Biochemist: This site sets an awkward chemical problem. The target, the HTH-type transcriptional activator RhaS, offers greasy and aromatic side chains close beside acids, bases and exposed backbone, so a binder has to bury grease without stranding polar groups. Our binder is a nanobody, numbered here sequentially along the chain.

Target sequence: MSRRTFTRHFHKATGMTVVEWLVSERLRRGRELLETTSLSVETIAEKIGFHTATSFRQHFRHRHQVSPRDWRKTFGETA
Starting nanobody: QVQLVETGGGLVQAGGSLRLSCAASGRTSSNLIMAWFRQAPGTEREFVALISPKGRAHYADSVKGRFVISRDNDKNMAYLQMNSLKSEDTAIYYCGAVDKADLDGFVTTEGFAYWGQGTQVTVSS

Computed backbone of the complex, before any changes:
């Protein structure tokens, strides 16, 4: 199966590109870490595969419409 | 399915206060996020306030310091105490809800699965 054929099939099956799906999964992992740990945003970005915390903050805000810090304040498990 | 019913809307003079209530019924869960949105004529529905299942709140900047959201989990209720009301606060206020497991973003209408019919708040000058 060629890369082009796989990519077309993936998009039809999921409604998103492979790259979009990978970013979405990284953000989901980041959200879980924000909620369940006290790790810094910088450490979370590194652990989930973002090159920089700035990039993580930008993608997170685009997807969730709030900052990682605000997400943690609202949904974090730790006081 | 969750059903939401808002009450407490009405007419109030600027500087006054109102308290809105939202009752959730049906297949509710301990993970239900509840929120208030509002819509003035000719505008899109805008975020006002959200409260997490554990009672932590997030507010739009335009209402911060004037509005207080709270909840009573035993009664499946959310409340919006609106103080220091301004004419700009005139709108239909909607209660929204979503299970936290399904939340993808919370300051937009697309993040919420269930909606009430709305209650009118009118602030006269």
């Amino acid at each position: 199966m060629s890369r082009r054929t796989f990519t077309r099939h993936f998009h039809k099956a999921t409604g998103m590109t492979v790259v979009e799906w990978l970013v979405s999964e990284r953000l989901r992992r980041g959200r879980e870490l924000l909620e369940t740990t006290s790790l810094s945003v910088e450490t979370i970005a590194e652990k989930i595969g973002f090159h920089t915390a700035t990039s993580f903050r930008q993608h997170f805000r685009h997807r969730h419409q709030v900052s990682p810090r605000d997400w943690r304040k609202t949904f974090g498990e730790t006081a | 399915q969750v059903q939401l019913v808002e009450t407490g809307g009405g007419l109030v003079q600027a500087g006054g206060s109102l308290r809105l209530s939202c009752a959730a019924s049906g297949r509710t869960s301990s993970n239900l996020i509840m929120a208030w949105f509002r819509q003035a004529p000719g505008t899109e529905r805008e975020f006002v306030a959200l409260i997490s299942p554990k009672g932590r709140a997030h507010y739009a900047d335009s209402v911060k310091g004037r509005f207080v959201i709270s909840r009573d989990n035993d009664k499946n209720m959310a409340y919006l105490q609106m103080n220091s009301l301004k004419s700009e606060d005139t709108a239909i206020y909607y209660c929204g809800a979503v299970d936290k497991a399904d939340l993808d973003g919370f300051v937009t209408t697309e993040g919420f699965a269930y909606w009430g019919q709305g209650t009118q708040v009118t602030v006269s000058s």

Structural biologist: One caution covers everything that follows: both the structures and the direction of each binding change are computed, and no measurement has confirmed them.

Biochemist: Start in CDR3, the third binding loop. What does p.Thr108Ser do?

Structural biologist: It is predicted to be deleterious. In the starting design, Thr108 rests against the target's Gln65. The model gives no reliable placement for Ser108. Serine lacks threonine's methyl group, so it probably has less surface to offer Gln65. The starting design remains the current lead.

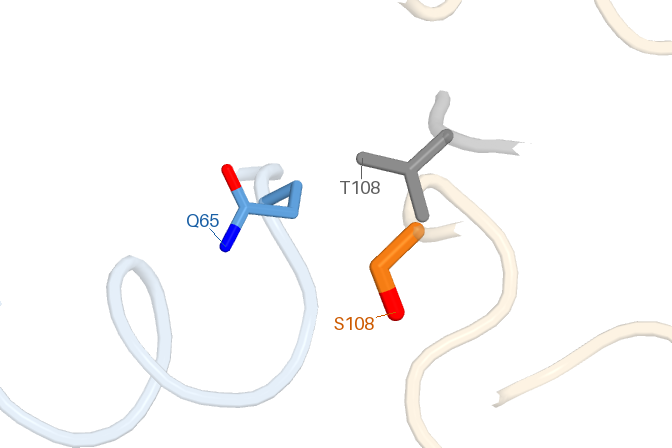
Close-up of p.Thr108Ser, with the old side chain gray, the new one orange and the target's Gln65 blue. These views use one predicted model apiece and draw its polar contacts as dashes; the text goes by what most predictions agree on, which may be fewer bonds.

Biochemist: And next door in the same loop, p.Val107Arg?

Structural biologist: The predicted effect is negative here too. Val107 also lies against the target's Gln65, and the arginine variant yields no dependable pose. A long, charged side chain is probably a poor substitute for a small, greasy one at this spot. The lead is unchanged.

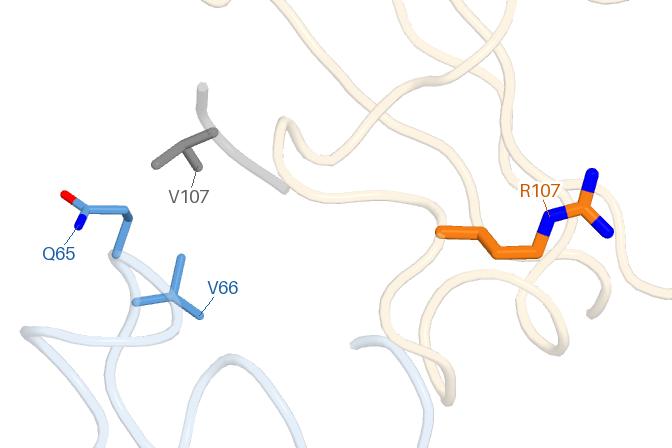
Close-up of p.Val107Arg, the variant laid onto the earlier design's pose, with the target's Gln65 and Val66.

Biochemist: Now three CDR3 changes together: p.Leu103Ile, p.Gly105Ala and p.Val107Ser.

Structural biologist: That variant is expected to hurt badly. Leu103 packs on the target's Trp71 and Phe75, and its backbone hydrogen-bonds to Arg31. Gly105 only grazes His64 and Trp71, while Val107 covers Gln65. None of the replacements can be placed with confidence. Serine gives up valine's greasy surface, which may contribute, but the three effects can't be separated. The lead stays put.

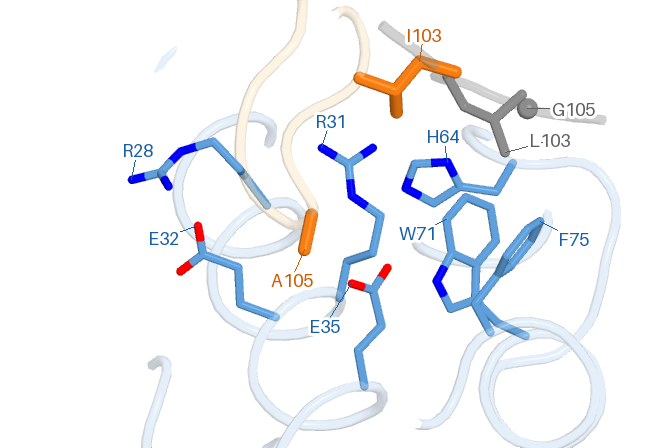
Close-up of p.Leu103Ile and p.Gly105Ala, the variant laid onto the earlier design's pose, with the target's Arg28, Arg31, Glu32, Glu35, His64, Trp71 and Phe75.

Biochemist: What about p.Phe106Pro, near the middle of CDR3?

Structural biologist: It is predicted to be beneficial, and it becomes the current lead. Phe106 packs on the target's Val66, Trp71 and Phe75; Pro106 sits on His64 and Gln65 instead. Leu103 also loses its backbone hydrogen bond to Arg31 and its packing on Phe75. On contacts alone this looks like a loss, so they don't explain the gain. Proline's stiffness may help hold the loop in shape, but that is only an inference.

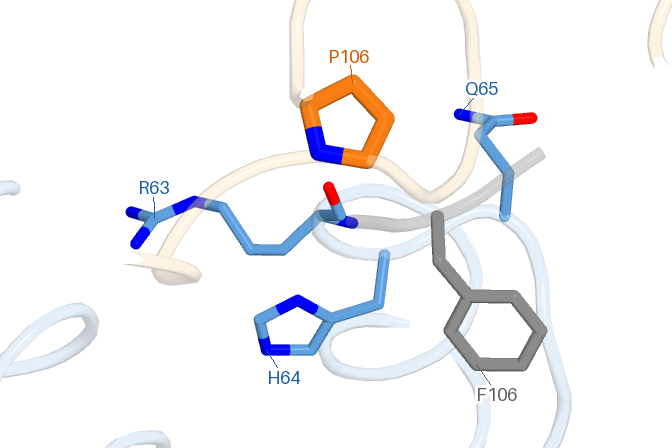
Close-up of p.Phe106Pro, the old binder laid onto the new pose, with the target's Arg63, His64 and Gln65.

Biochemist: On that lead, p.Gly105Phe comes with p.Thr108His, either side of the proline and valine.

Structural biologist: The pair is predicted to be neutral. Phe105 packs on the target's Arg63, replacing a backbone hydrogen bond from Gly105 to His64. His108 loses Thr108's hold on Gln65. Elsewhere, Leu103 regains Phe75 and Asp104 hydrogen-bonds to His64, while Val107 loses a backbone hydrogen bond to that same histidine. The gains and losses may roughly cancel. The lead doesn't change.

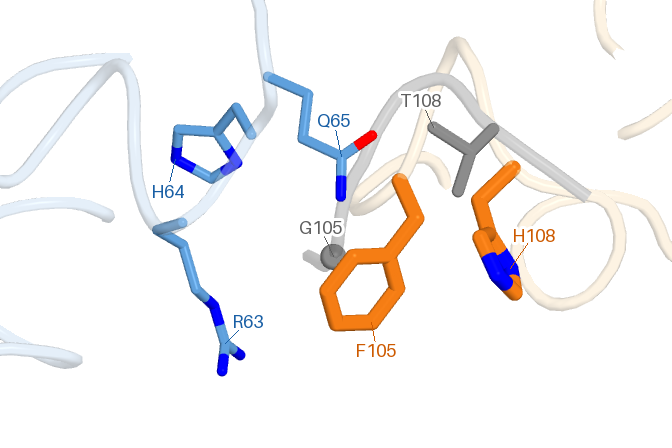
Close-up of p.Gly105Phe and p.Thr108His, with the target's Arg63, His64 and Gln65.

Biochemist: Moving to CDR2, how does p.Lys54Arg fare?

Structural biologist: The modelled interaction gets weaker, though the contacts don't show why. Lys54 merely brushes the target's Glu77, whereas Arg54 packs on it and its side chain hydrogen-bonds to the Glu77 backbone. The only listed loss is Arg56's packing on Gly76. More contact isn't automatically better binding. The lead holds.

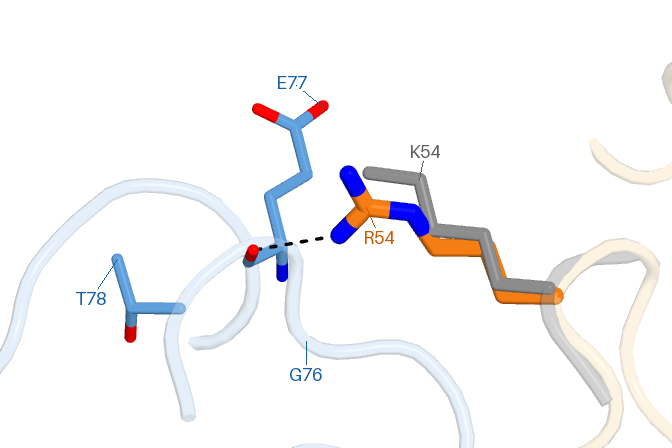
Close-up of p.Lys54Arg, with the target's Gly76, Glu77 and Thr78.

Biochemist: Next, p.His58Tyr in CDR2 arrives with p.Asp104Glu and p.Gly105Ser in CDR3.

Structural biologist: Together they are expected to help, and all three are carried forward in a new lead. Tyr58 keeps histidine's packing on the target's Val66 and Asp70. Glu104 forms a salt bridge with Arg63, where Asp104 made only slight contact, and its backbone hydrogen-bonds to His64. Ser105 loses Gly105's backbone hydrogen bond to His64. Pro106 now reaches Val66 and Trp71. The new charge pairing may contribute, but no variant isolates it.

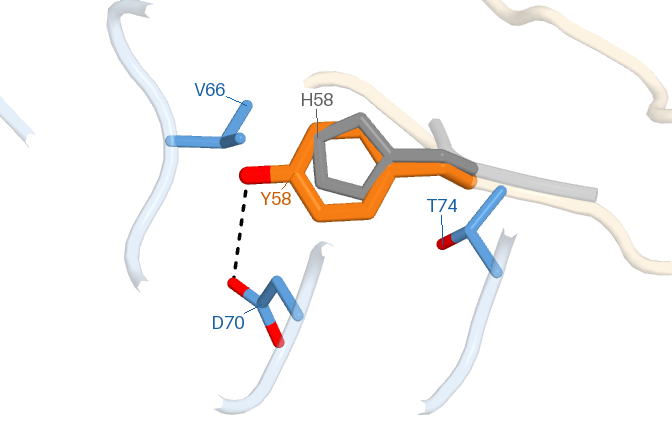
Close-up of p.His58Tyr, with the target's Val66, Asp70 and Thr74.

Biochemist: Then p.Tyr58Gln with p.Pro106Gly?

Structural biologist: The predicted effect is strongly negative. In the lead, Tyr58 packs on the target's Val66 and Asp70, and Pro106 on Val66, Trp71 and Phe75. With both replaced, the model finds no convincing pose. The variant gives up an aromatic ring and a greasy one, a plausible cause, though the shares are unknown. The lead survives.

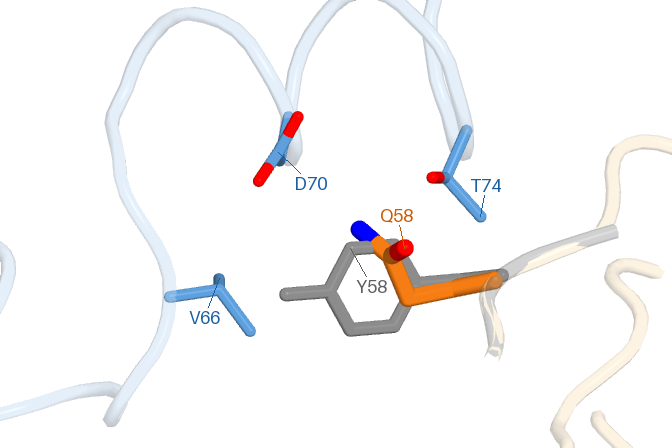
Close-up of p.Tyr58Gln, the variant laid onto the earlier design's pose, with the target's Val66, Asp70 and Thr74.

Biochemist: Does p.Lys54Arg behave differently on this lead?

Structural biologist: Yes, it is now predicted to be neutral. Lys54's side chain hydrogen-bonds to the backbone of the target's Glu77; Arg54 packs on Glu77 instead. Both side chains are positively charged, which may be why the swap matters little here. The earlier, poorer result suggests that the surrounding sequence counts, or that the prediction is uncertain. The lead is kept as it is.

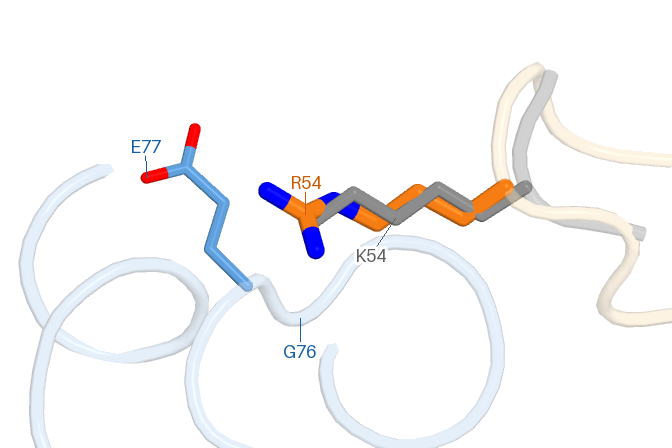
Close-up of p.Lys54Arg, with the target's Gly76 and Glu77.

Biochemist: Combine that p.Lys54Arg with p.Pro106Met.

Structural biologist: This variant is predicted to be highly deleterious, with neither new side chain placed reliably. Because p.Lys54Arg alone is neutral on this same lead, suspicion falls on Met106. Proline packs on the target's Val66, Trp71 and Phe75. Methionine is greasy too, so greasiness alone seems insufficient; its flexibility may be the drawback. The lead remains.

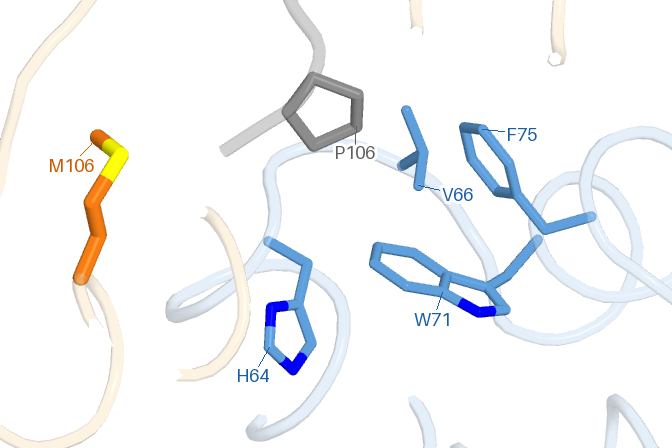
Close-up of p.Pro106Met, the variant laid onto the earlier design's pose, with the target's His64, Val66, Trp71 and Phe75.

Biochemist: What of p.Thr28Ile, in CDR1?

Structural biologist: No real effect is predicted. Neither Thr28 nor Ile28 keeps any steady contact with the target, which probably accounts for the indifference. There is no new lead.

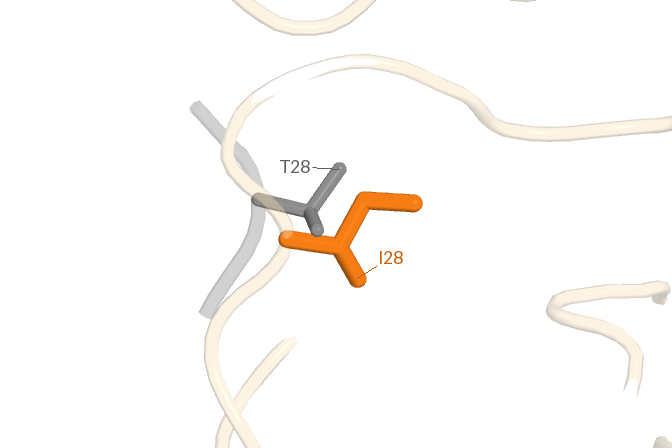
Close-up of p.Thr28Ile, with no target residue close enough to be drawn.

Biochemist: Back in CDR3, take p.Val107Pro, p.Thr108Ser and p.Glu110Ser together.

Structural biologist: The modelled interaction gets much weaker. Val107 packs on the target's Gln65 and Val66, Thr108 on Gln65, and Glu110 touches nothing steadily. The triple variant has no trustworthy pose. Losing threonine's methyl may again matter, since p.Thr108Ser alone hurts in the starting design, but the blame can't be divided. The lead is untouched.

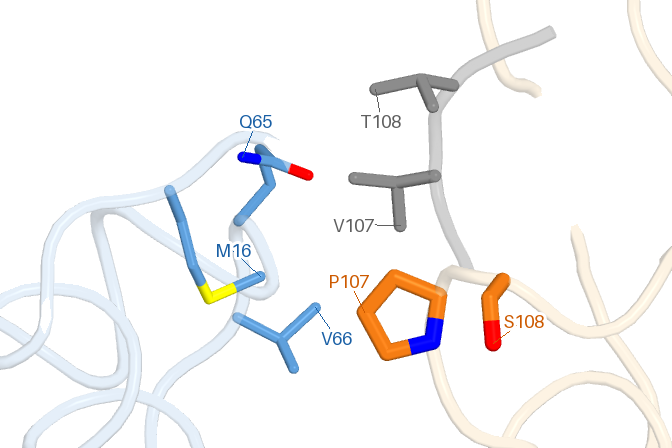
Close-up of p.Val107Pro and p.Thr108Ser, the variant laid onto the earlier design's pose, with the target's Met16, Gln65 and Val66.

Biochemist: And p.Ile33Met, in CDR1?

Structural biologist: This single change is expected to hurt a great deal. Ile33 packs on the target's Phe75, and the model can't settle Met33 there. Both are greasy, so the longer, floppier shape of methionine is the likelier problem. Ile33 stays in the lead.

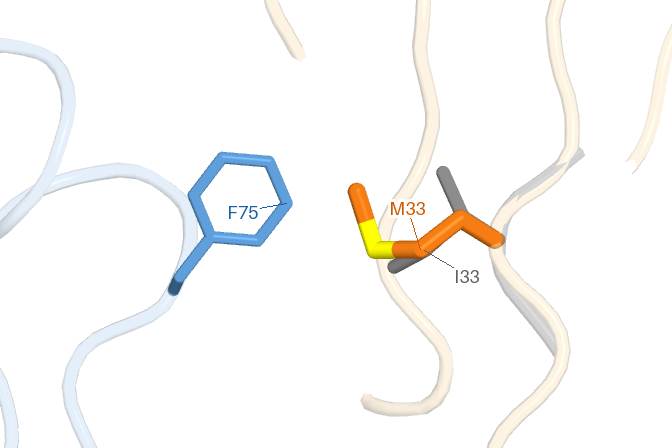
Close-up of p.Ile33Met, the variant laid onto the earlier design's pose, with the target's Phe75.

Biochemist: Consider p.Arg56Glu in CDR2 alongside p.Ser105Asn in CDR3.

Structural biologist: A large negative effect is predicted. Arg56 packs on the target's Thr74, and its side chain hydrogen-bonds to the Gly76 backbone; Ser105 makes only light contact with Arg63, His64 and Gln65. Neither replacement gets a firm placement. Reversing the charge at 56 may be harmful, but the pairing leaves that unproven. The lead stands.

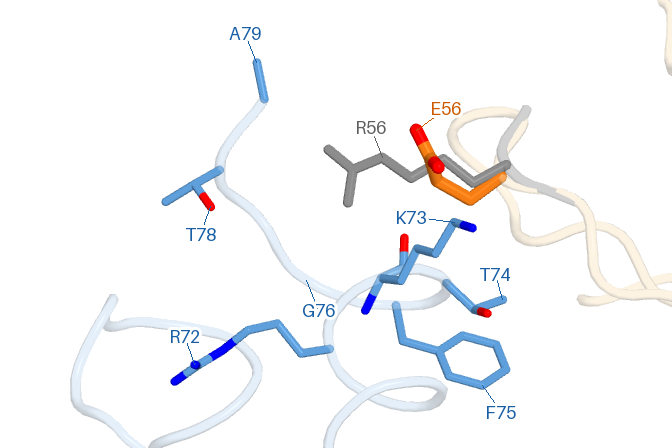
Close-up of p.Arg56Glu, the variant laid onto the earlier design's pose, with the target's Arg72, Lys73, Thr74, Phe75, Gly76, Thr78 and Ala79.

Biochemist: Elsewhere in CDR2, p.Ser52Leu?

Structural biologist: It is predicted to be severely deleterious on its own. Ser52 packs on the target's Phe75 while its side chain hydrogen-bonds to the Thr74 backbone. Leucine is bulkier and its side chain can't form that bond, a likely reason that no credible pose emerges. Serine is retained.

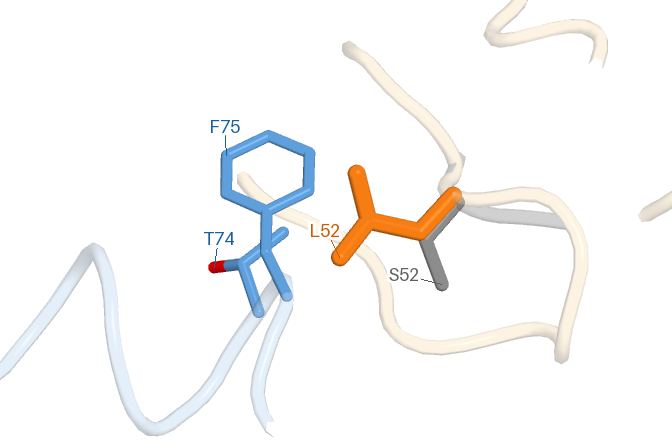
Close-up of p.Ser52Leu, the variant laid onto the earlier design's pose, with the target's Thr74 and Phe75.

Biochemist: Now p.Leu50Tyr and p.Arg56Asp in CDR2, with p.Leu103Thr in CDR3.

Structural biologist: The trio is expected to hurt. Tyr50 trades Leu50's packing on the target's Phe75 for packing and a hydrogen bond on Thr74. Asp56 packs on Lys73, giving up arginine's hydrogen bond to the Gly76 backbone. Thr103 keeps Phe75 but not Trp71. Ser105 gains a hydrogen bond to the His64 backbone. Less greasy cover over Phe75 may be part of the cost, but no single change can be blamed. The lead is the same.

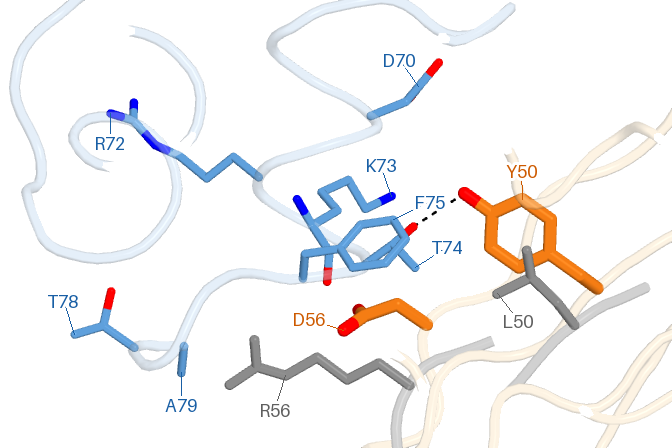
Close-up of p.Arg56Asp and p.Leu50Tyr, with the target's Asp70, Arg72, Lys73, Thr74, Phe75, Thr78 and Ala79.

Biochemist: Try p.Ile33Val in CDR1 with p.Phe112Tyr in CDR3.

Structural biologist: The predicted effect is positive, and both changes enter the current lead. Val33 still packs on the target's Phe75, Tyr112 has no steady contact, just like Phe112, and Leu103 loses Trp71. Nothing in those contacts explains the improvement, nor can it be assigned to either change. Valine does at least keep a compact, greasy side chain against Phe75.

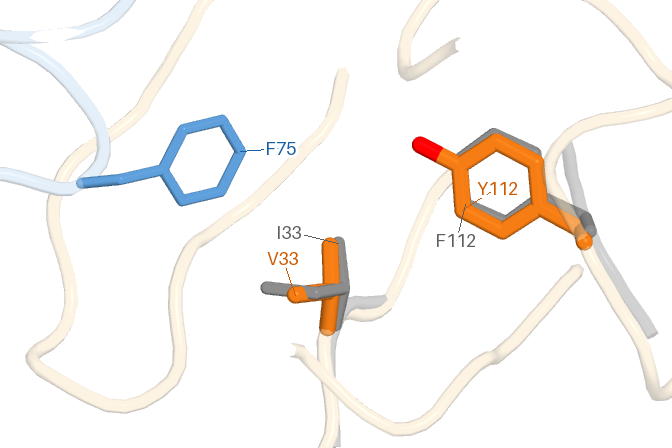
Close-up of p.Ile33Val and p.Phe112Tyr, with the target's Phe75.

Biochemist: On this lead, p.Arg56Gly and p.Tyr58Leu, both in CDR2?

Structural biologist: They are predicted to be neutral together. Arg56's side chain hydrogen-bonds to the target's Lys73 and Gly76 backbones; Gly56 barely reaches Thr74. Leu58 keeps Asp70 but loses Val66 and tyrosine's hydrogen bond to Asp70. Meanwhile, Lys54 gains a salt bridge with Glu77, which may compensate. The lead is not replaced.

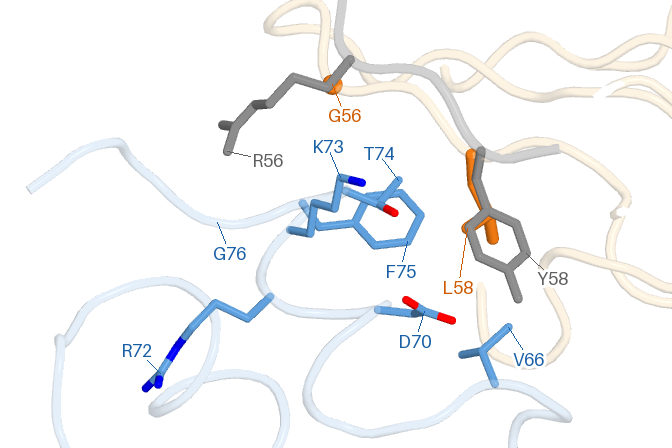
Close-up of p.Arg56Gly and p.Tyr58Leu, with the target's Val66, Asp70, Arg72, Lys73, Thr74, Phe75 and Gly76.

Biochemist: And p.Ser52Tyr, p.Arg56Phe and p.Tyr58Asn, all in CDR2?

Structural biologist: That variant is predicted to be far worse, and the binder shifts on the target. Tyr52 packs on the target's Val66, Trp71 and Phe75 and hydrogen-bonds to the His64 backbone. Phe56 packs on Asp70, and Asn58 hydrogen-bonds to the Gln65 backbone. But Val33, Leu50 and Leu103 all lose Phe75. The bulk added at 52 and the loss of that greasy cluster may both matter; the data don't separate them.

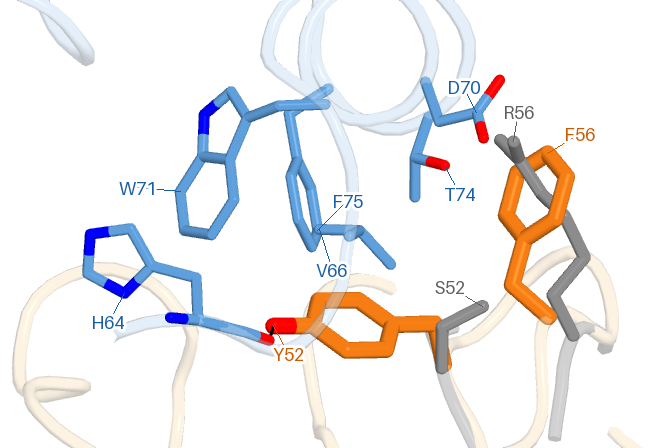
Close-up of p.Arg56Phe and p.Ser52Tyr, the old binder laid onto the new pose, with the target's His64, Val66, Asp70, Trp71, Thr74 and Phe75.

Biochemist: So which design comes out on top?

Structural biologist: The lead carrying p.Ile33Val, p.His58Tyr, p.Asp104Glu, p.Gly105Ser, p.Phe106Pro and p.Phe112Tyr. It is predicted to be far better than the starting nanobody, with moderate confidence in its interface.

Final nanobody: QVQLVETGGGLVQAGGSLRLSCAASGRTSSNLVMAWFRQAPGTEREFVALISPKGRAYYADSVKGRFVISRDNDKNMAYLQMNSLKSEDTAIYYCGAVDKADLESPVTTEGYAYWGQGTQVTVSS

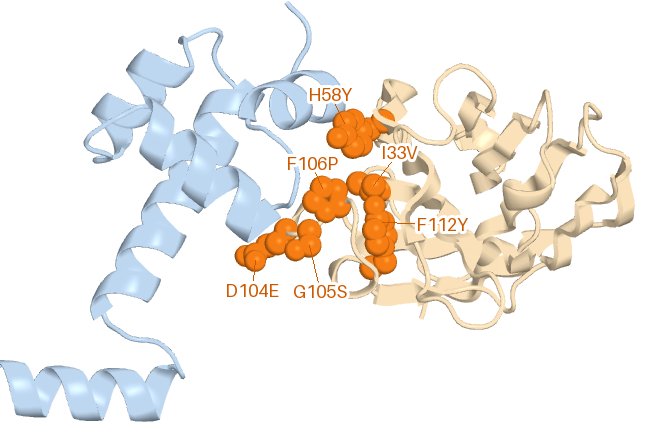
The whole final complex, target pale blue and binder pale orange, with the side chains that differ from the start as orange spheres.

Biochemist: What, then, does this target want from a binder?

Structural biologist: The predictions favor a compact greasy cluster over the target's Phe75: valine or isoleucine at 33, not methionine, with leucine at 50 and 103, though those two are tested only in combinations. Position 52 favors small, polar serine, which reaches the Thr74 backbone; leucine there hurts badly. Proline is favored at 106 over phenylalanine, and probably over methionine.

At the edge, keep valine at 107 rather than arginine, and threonine at 108 rather than serine. Tyrosine at 58 and glutamate at 104 suit Asp70 and Arg63 in the models, but their individual value is unproven. Arg56 makes good contacts, yet glycine is tolerated alongside p.Tyr58Leu; acids at 56 appear only in losing combinations. Lysine at 54 is a safe choice, since arginine ranges from neutral to harmful. Lys100 pairs with Glu35 and is never varied, so keeping it is prudent rather than proven. Above all, avoid bulk at 52, and don't judge a change by its number of contacts.